The starting design was a 126-residue nanobody that lay with its CDR3 loop along a strand of its target, a DUF5615 domain-containing protein from Bacteroidota. All structures and binding effects here were assessed computationally, not measured.

Target: MLLNMKLLFDENISYRIVKKIAEHFHDSAHVSNFGLIHADDQNVRTFAESNQFAIVTNDSDFNEMAMLYGFPPKIIWLQTGNLRTDDIARLLIKHKENIMSFSENKVNSVLIITI

Starting nanobody: EVQLVESGGGLVQAGDSLRLSCTASGRISSSSFVAWFRQAPGKEREFVSVIQRSSGYTDYADSVRGRFSISADSAKNTVYLQMNSLKPEDTAVYYCAVGTVLFLNGGYPASLYDHWGQGTQVTVSS

Co-folded model of the target and the binder:
């Protein structure tokens, strides 16, 4: 299958996540890979749009922007509380089919994942 | 192993109201998405309403918006669907479902929901 969704992880998620999900979400990255640590949320959004990333975040500010401006970029909002990096990776992989369905639809800007 | 039980269905006349309840055997996390779906004979199961207690998020299918209201009582581990101004086309088996994933602002496919109740029949005569 040629379908893939590139994930850009926000600064509040450990950069170590990228290797843990790489087999399932090819070409994913962390904001630290691009000098976007402490970057303004609008700058992160613009970067993700230009580079065809979906943003993975536990912060509501990206969701507010998605409500105002739509997609791209798509937002994956983790409403999980404080999880270890391995548990976040496991959760994303568990929902891979739902995430791919979300990536394909032309309607939704935000996917919420909770535990 | 959450088990969901719907109740409150019945036979009513057009214009009447009914209140459905969905009670879980174990605790439903406030962060879970609890939804109502319905299925009329010969039709596909369709989304009716969803609630997340932790955020206060609710949404409704366009066909019921303004007539139906979803709410929750966390002390009773129960979600309610208040159905006002019922129409014959609301006739269906109503199902409660719970899941941990949501497509925000529409597109609530049944496949996102992990646990389902057995359903309660609502029949609205003209």
């Amino acid at each position: 299958m040629l379908l893939n969704m590139k994930l850009l992880f926000d600064e509040n998620i450990s950069y170590r996540i990228v290797k843990k999900i790489a087999e399932h979400f090819h070409d994913s990255a962390h904001v630290s890979n691009f000098g976007l640590i402490h970057a303004d949320d609008q700058n992160v959004r613009t970067f993700a749009e230009s580079n065809q990333f979906a943003i993975v975040t536990n912060d509501s500010d990206f969701n507010e922007m998605a409500m105002l401006y739509g997609f791209p970029p798509k937002i994956i909002w983790l409403q999980t509380g404080n999880l270890r990096t391995d548990d976040i990776a496991r959760l994303l992989i568990k929902h891979k089919e739902n995430i791919m369905s979300f990536s394909e639809n032309k309607v939704n800007s935000v996917l919420i994942i909770t535990i | 192993e959450v088990q969901l039980v719907e109740s409150g269905g019945g036979l009513v006349q057009a214009g009447d109201s009914l209140r459905l309840s969905c009670t879980a055997s174990g605790r439903i996390s406030s962060s879970s998405f609890v939804a109502w779906f319905r299925q009329a004979p010969g039709k596909e199961r369709e989304f009716v309403s969803v609630i997340q207690r932790s955020s206060g998020y609710t949404d409704y299918a366009d066909s019921v918006r303004g007539r139906f209201s979803i709410s929750a009582d966390s002390a009773k581990n129960t979600v309610y669907l208040q159905m006002n101004s019922l129409k014959p086309e609301d006739t269906a088996v109503y199902y409660c479902a719970v899941g941990t994933v949501l497509f925000l602002n529409g597109g609530y496919p049944a496949s996102l929901y992990d646990h389902w109740g057995q359903g309660t029949q609502v029949t609205v005569s003209s």

Residues are numbered sequentially along each chain, not by an antibody scheme. The binder's Thr100, Leu102 and Leu104 made backbone hydrogen bonds with the target's Thr114, Ile112 and Val110, as paired strands do. Between them, Val101 and Phe103 rested against target Leu111 and neighbouring helix residues. From CDR1, Phe33 covered target Ile112 and Thr114, while Gln52 in CDR2 hydrogen-bonded to target Gln79. This design was the first incumbent, and each mutant was built on the incumbent of its time.

The first mutant had serine in place of Thr100 and tryptophan in place of Phe103. Predicted affinity decreased sharply. Serine gained hydrogen bonds but stopped packing on target Thr114. Tryptophan kept the contacts with target Phe102, Asn108 and Leu111 and added others, so a wider reach did not ensure a better fit.

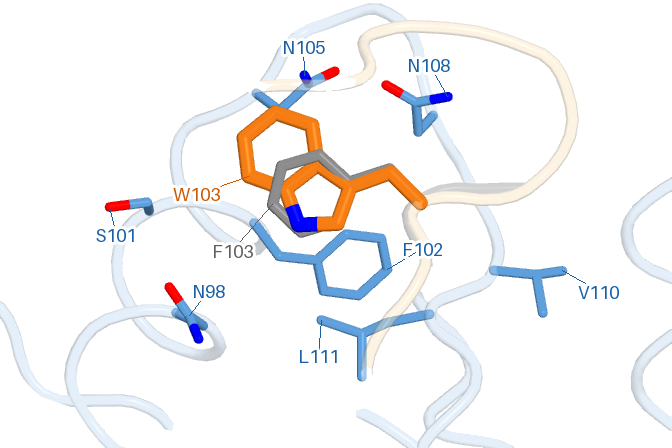
Tryptophan in place of Phe103 near target Phe102, Asn108 and Leu111, with the old side chain gray, the new one orange and the target blue. These views use one predicted model apiece and draw its polar contacts as dashes; the description keeps to bonds found in a majority of the models.

With leucine in place of Phe103 and valine in place of Gly106, predicted affinity fell far below the incumbent's. Leucine touched the same residues, and valine added packing on target Val107. Losing a flat ring or stiffening the loop may have mattered.

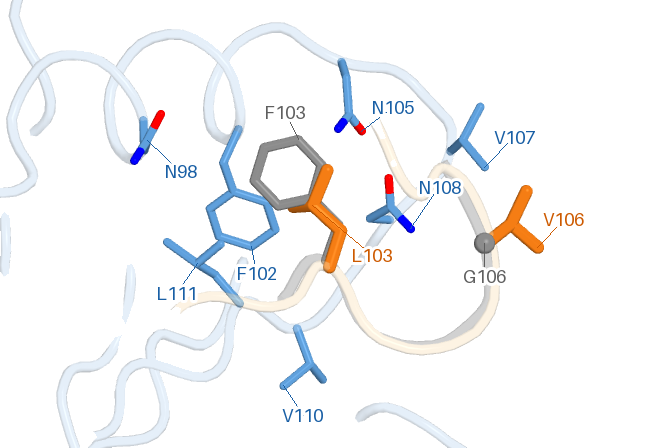
Leucine at 103 and valine at 106, near target Phe102, Val107 and Asn108.

Next came threonine in place of Phe33, tyrosine in place of Leu104, asparagine in place of Gly106 and threonine in place of Leu112. Predicted affinity dropped steeply, and the model could not place the binder reliably. Three hydrophobic contact residues had changed together, including both that flanked Leu102 on target Ile112.

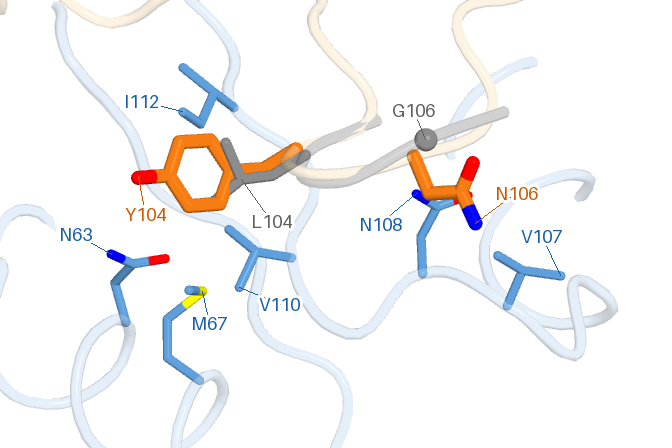
Tyrosine at 104 and asparagine at 106, near target Asn108, Val110 and Ile112.

Arginine in place of both Ser31 and Ser32 increased predicted affinity, and this mutant became the incumbent. Arg31 stayed against target Thr114 and hydrogen-bonded to the backbone of target Thr80. Arg32 packed on the target's terminal Ile115 and bonded to its backbone. The long side chains apparently reached groups that serine could not.

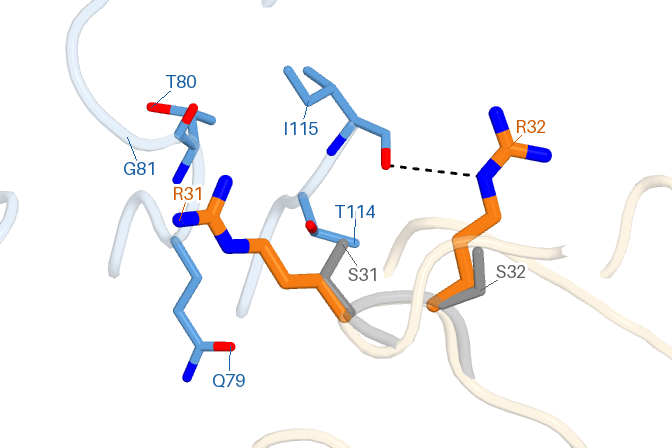
Arginines at 31 and 32, near target Thr80, Thr114 and Ile115.

Serine in place of Arg31, alanine in place of Thr100 and proline in place of Leu104 brought a large decrease in predicted affinity. The bond to target Thr80 disappeared, as did packing at position 100. Proline, which has no backbone NH to donate, lost the hydrogen bonds to target Val110 and Asn108, probably loosening the strand pairing.

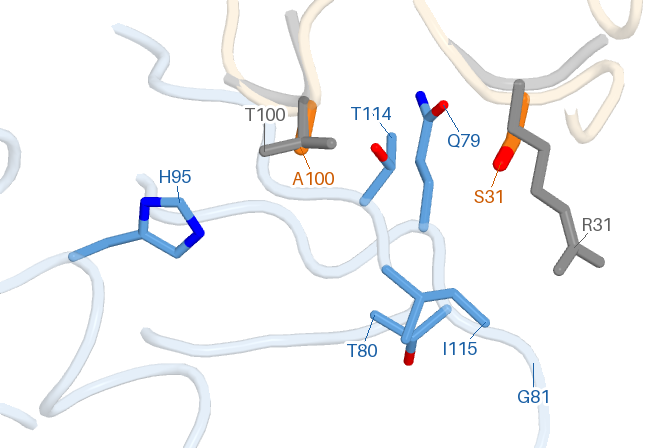
Alanine at 100 and serine at 31, near target Thr80, Thr114 and Ile115.

Predicted affinity also decreased greatly with isoleucine in place of Thr100 and asparagine in place of Gly106. Isoleucine traded packing on target Ile115 for His95, asparagine touched target Val107, and Arg31 lost its bond to target Thr80. Removing a hydroxyl from the partly polar site at 100 may have contributed.

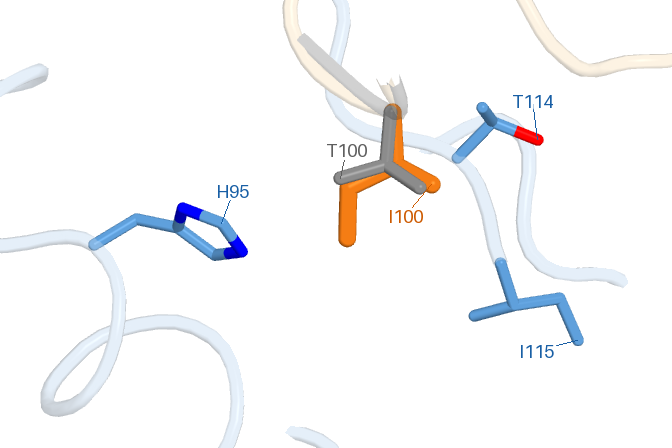
Isoleucine at 100, near target His95, Thr114 and Ile115.

Then came glycine in place of Ser29, serine in place of Leu102 and histidine in place of Leu112. Predicted affinity increased, making this the incumbent. All three positions made less contact, though Ser102 kept its backbone bond to target Ile112. Leu104 gained packing on target Asn63 and Trp77, while its bond to target Asn108 and Arg31's bond to target Thr80 went. Perhaps a smaller residue at 102 let the loop settle differently.

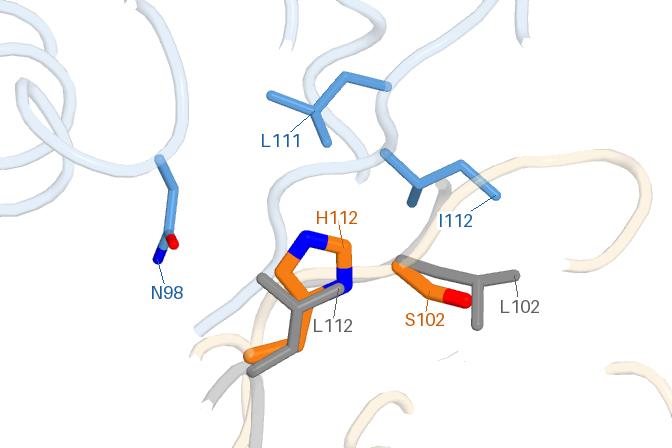
Serine at 102 and histidine at 112, near target Asn98, Leu111 and Ile112.

Tyrosine in place of Phe103 and lysine in place of Asn105 left predicted affinity essentially unchanged, so the incumbent stayed. Tyrosine kept phenylalanine's contacts, as a similar ring might. Lysine packed on target Met67 and the binder's Asp114 formed a salt bridge with target Lys94, but Leu104 lost target Trp77.

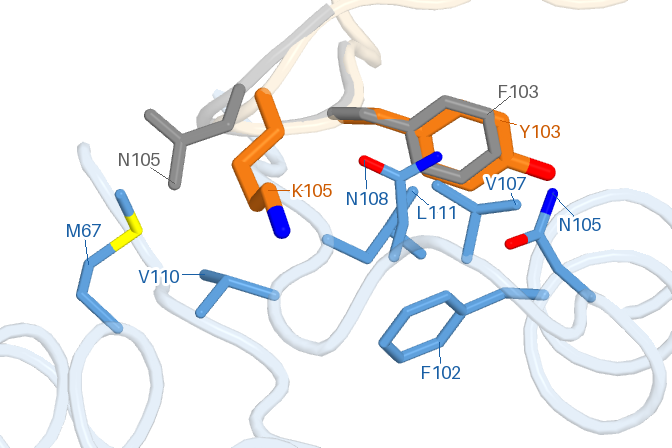
Tyrosine at 103 and lysine at 105, near target Met67, Phe102 and Leu111.

Another mutant carried alanine in place of Arg53, asparagine in place of Thr100, lysine in place of Tyr108 and aspartate in place of Pro109. Predicted affinity rose, and it took over as incumbent. Only position 100 steadily touched the target, where asparagine gave up His95 and Ile115 but made additional hydrogen bonds with Thr114. Val101 gained target Asn98 and Leu104 gained target Met67, while Gly106 lost its bond to target Asn108. The amide plausibly suited the site, though the other substitutions could have helped indirectly.

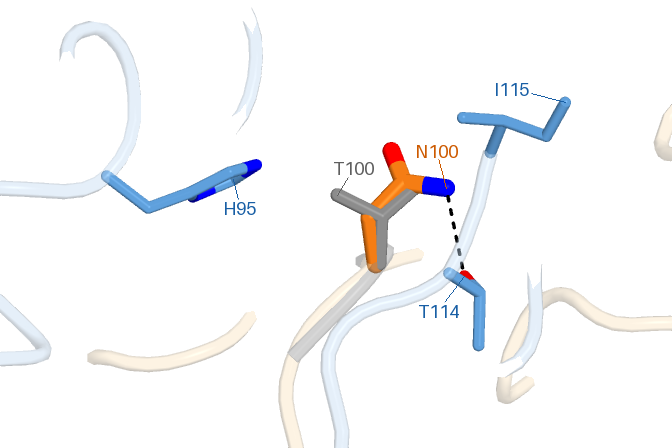
Asparagine at 100, near target His95, Thr114 and Ile115.

A steep decrease in predicted affinity followed aspartate in place of Asn100, glycine in place of Ser102, methionine in place of Phe103 and lysine in place of Ser111. Aspartate formed a salt bridge with target Lys94 but lost two hydrogen bonds to target Thr114, and lysine bonded to target Ser101. Glycine and methionine kept the old contacts, though their flexibility may have been costly.

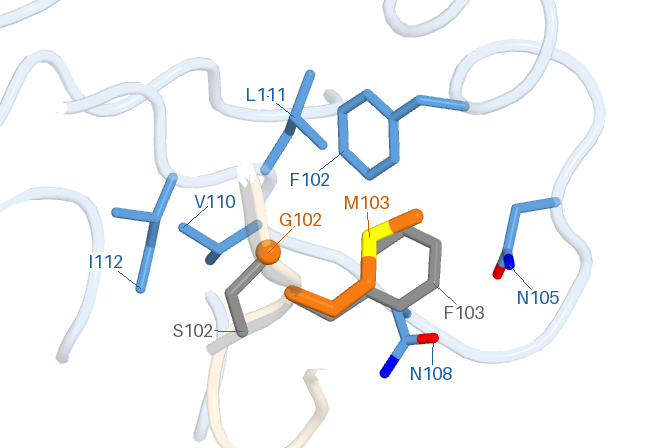
Methionine at 103 and glycine at 102, near target Phe102, Leu111 and Ile112.

Arginine in place of Gly99 and alanine in place of Phe103 decreased predicted affinity heavily, leaving no dependable pose. Alanine could hardly fill the ring's space beside target Phe102 and Leu111, and arginine may have crowded a position that had only grazed target Thr114.

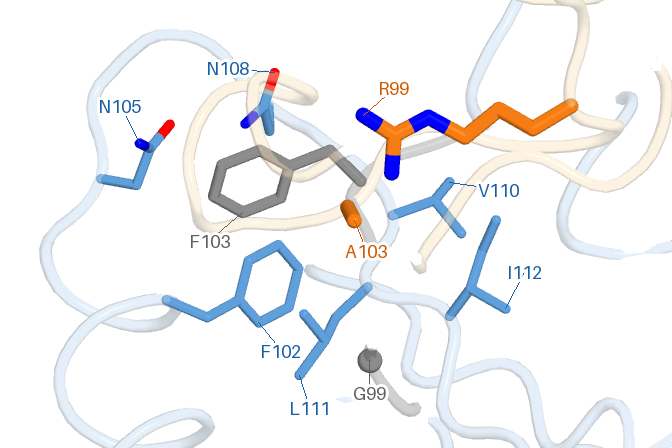
Alanine at 103 and arginine at 99, with target Phe102, Leu111 and Ile112.

With leucine in place of Phe33 and alanine in place of Gln52, predicted affinity was much lower and the binder's position uncertain. The ring over target Ile112 and Thr114 was gone, along with the amide that had bonded to target Gln79. Either loss could have been responsible.

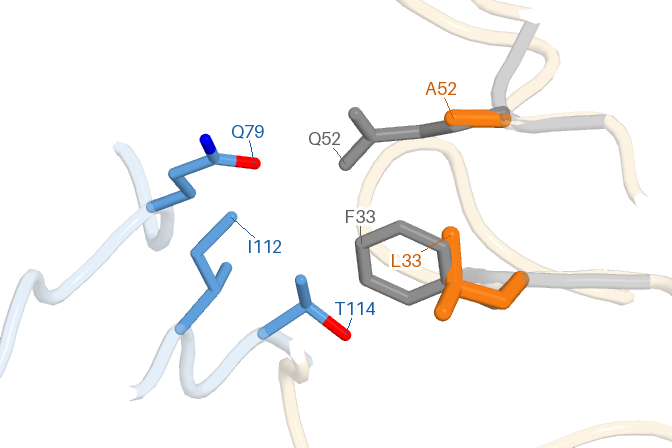
Leucine at 33 and alanine at 52, laid onto the earlier pose beside target Gln79, Ile112 and Thr114.

The next mutant combined threonine in place of Arg31, proline in place of Gly99, leucine in place of Val101 and glutamate in place of Ser102. Predicted affinity plunged, with no trustworthy structure to inspect. Three substitutions fell in or beside the paired strand, where proline's rigidity or added bulk might have disturbed the fit along target Leu111 and Ile112.

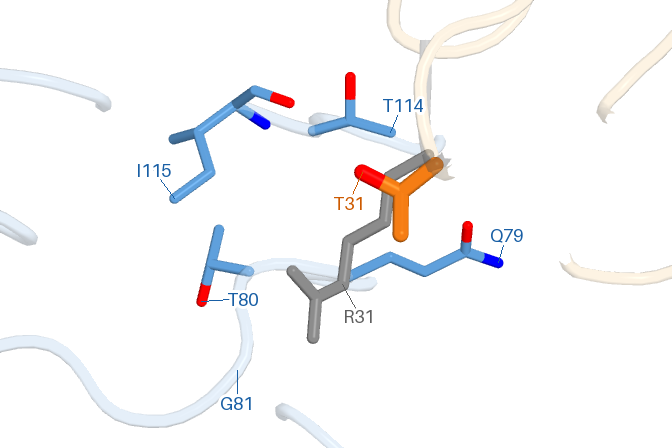
Threonine at 31, laid onto the earlier pose near target Thr80 and Thr114.

Tyrosine in place of each of Phe33, Leu104 and His112, with alanine in place of Asn100, decreased predicted affinity by a wide margin. Tyr33 lost target Ile112, Tyr104 lost target Trp77, and Tyr112 still only brushed target Asn98. Alanine kept just one hydrogen bond to target Thr114. The larger, more polar side chains at 33 and 104 seemed to fit their hydrophobic patches less well.

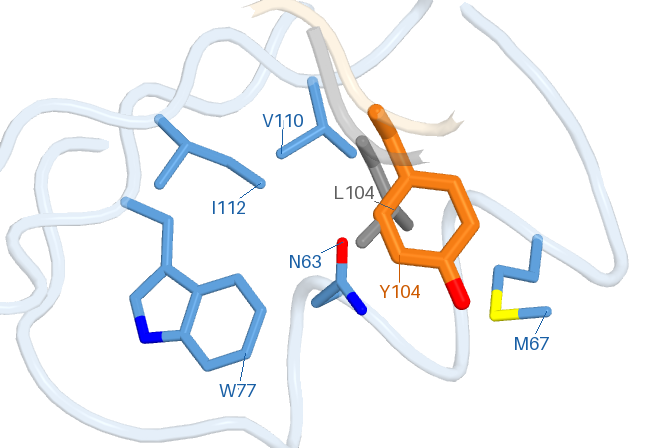
Tyrosine at 104, near target Asn63, Met67, Trp77 and Val110.

Phenylalanine in place of Arg31, threonine in place of Arg32, histidine in place of Phe33 and glutamate in place of Leu104 sent predicted affinity far down. No reliable complex emerged. A charge among target Met67, Trp77 and Val110 would probably be unfavorable, but CDR1 had also changed extensively.

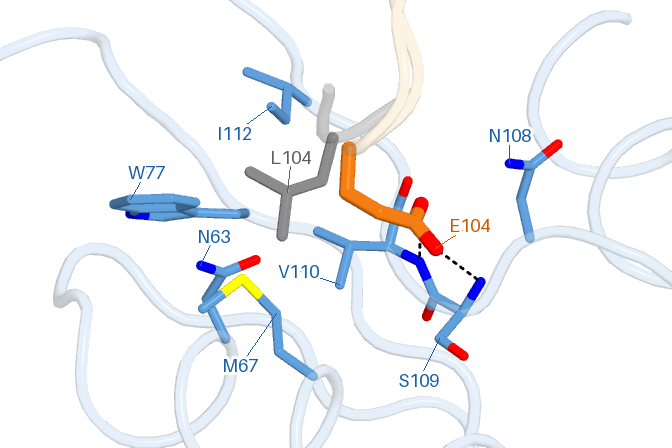
Glutamate at 104, near target Met67, Trp77 and Val110.

For tryptophan in place of Phe33 and methionine in place of Ser102, the decrease in predicted affinity was large. Both kept their contacts with target Ile112, and Asn100 merely shifted a hydrogen bond to the backbone of target Thr114. The contacts did not explain the loss, although two enlarged neighbours might have crowded each other.

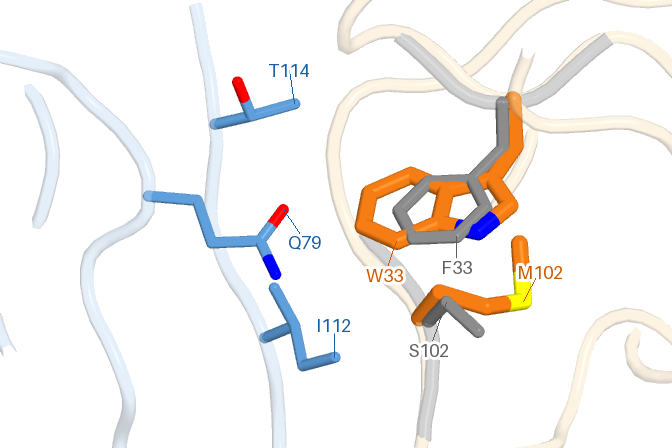
Tryptophan at 33 and methionine at 102, near target Gln79, Ile112 and Thr114.

Glutamine in place of Arg32 and asparagine in place of Ser111 made no appreciable difference to predicted affinity, and the incumbent remained. Before and after, position 32 only skimmed target Thr114 and Ile115, and position 111 target Asn98. Arg32's charge thus seemed dispensable in this background.

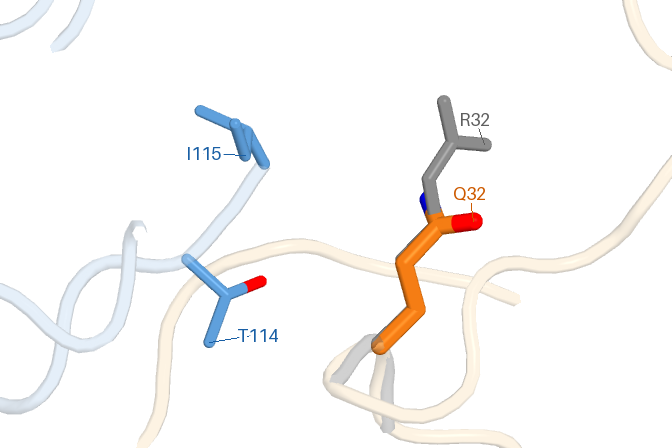
Glutamine at 32, near target Thr114 and Ile115.

The best design was therefore the mutant that introduced Asn100, with a confidently modelled interface and predicted affinity far above the start. It had accumulated Gly29, Arg31, Arg32, Ala53, Asn100, Ser102, Lys108, Asp109 and His112.

Final nanobody: EVQLVESGGGLVQAGDSLRLSCTASGRIGSRRFVAWFRQAPGKEREFVSVIQASSGYTDYADSVRGRFSISADSAKNTVYLQMNSLKPEDTAVYYCAVGNVSFLNGGKDASHYDHWGQGTQVTVSS

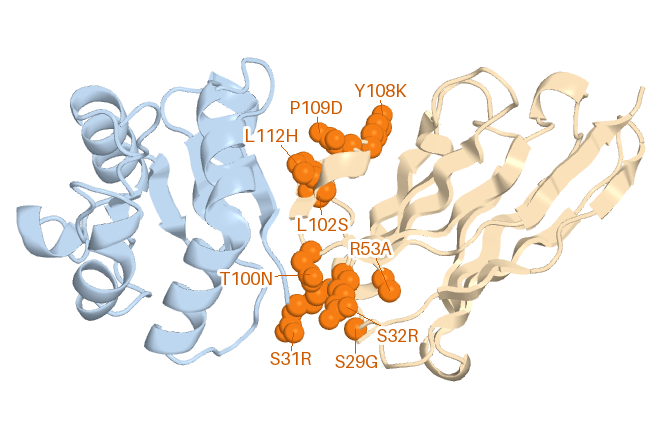
The final complex, with the target pale blue, the binder pale orange and side chains that differ from the start as orange spheres.

Because substitutions always came in groups, the preferences at single positions remain inferences. The predictions favored a CDR3 whose backbone at 100, 102 and 104 paired with target Thr114, Ile112 and Val110. Along it, they favored a neutral hydrogen-bonding asparagine at 100, valine at 101 against target His95 and Leu111, and a small serine at 102. Position 103 suited phenylalanine, or possibly tyrosine, against target Phe102 and Leu111, and 104 suited leucine among target Met67, Trp77 and Val110. Beside that strand, they favored Phe33 over target Ile112, Arg31 near target Thr80 and Gln52 bonding to target Gln79.

On these predictions, the things to avoid were proline in the paired strand, charge or extra bulk at 104, long side chains at 102, and replacing Phe33 or the glycines at 99 and 106. New contacts and salt bridges alone did not ensure higher predicted affinity.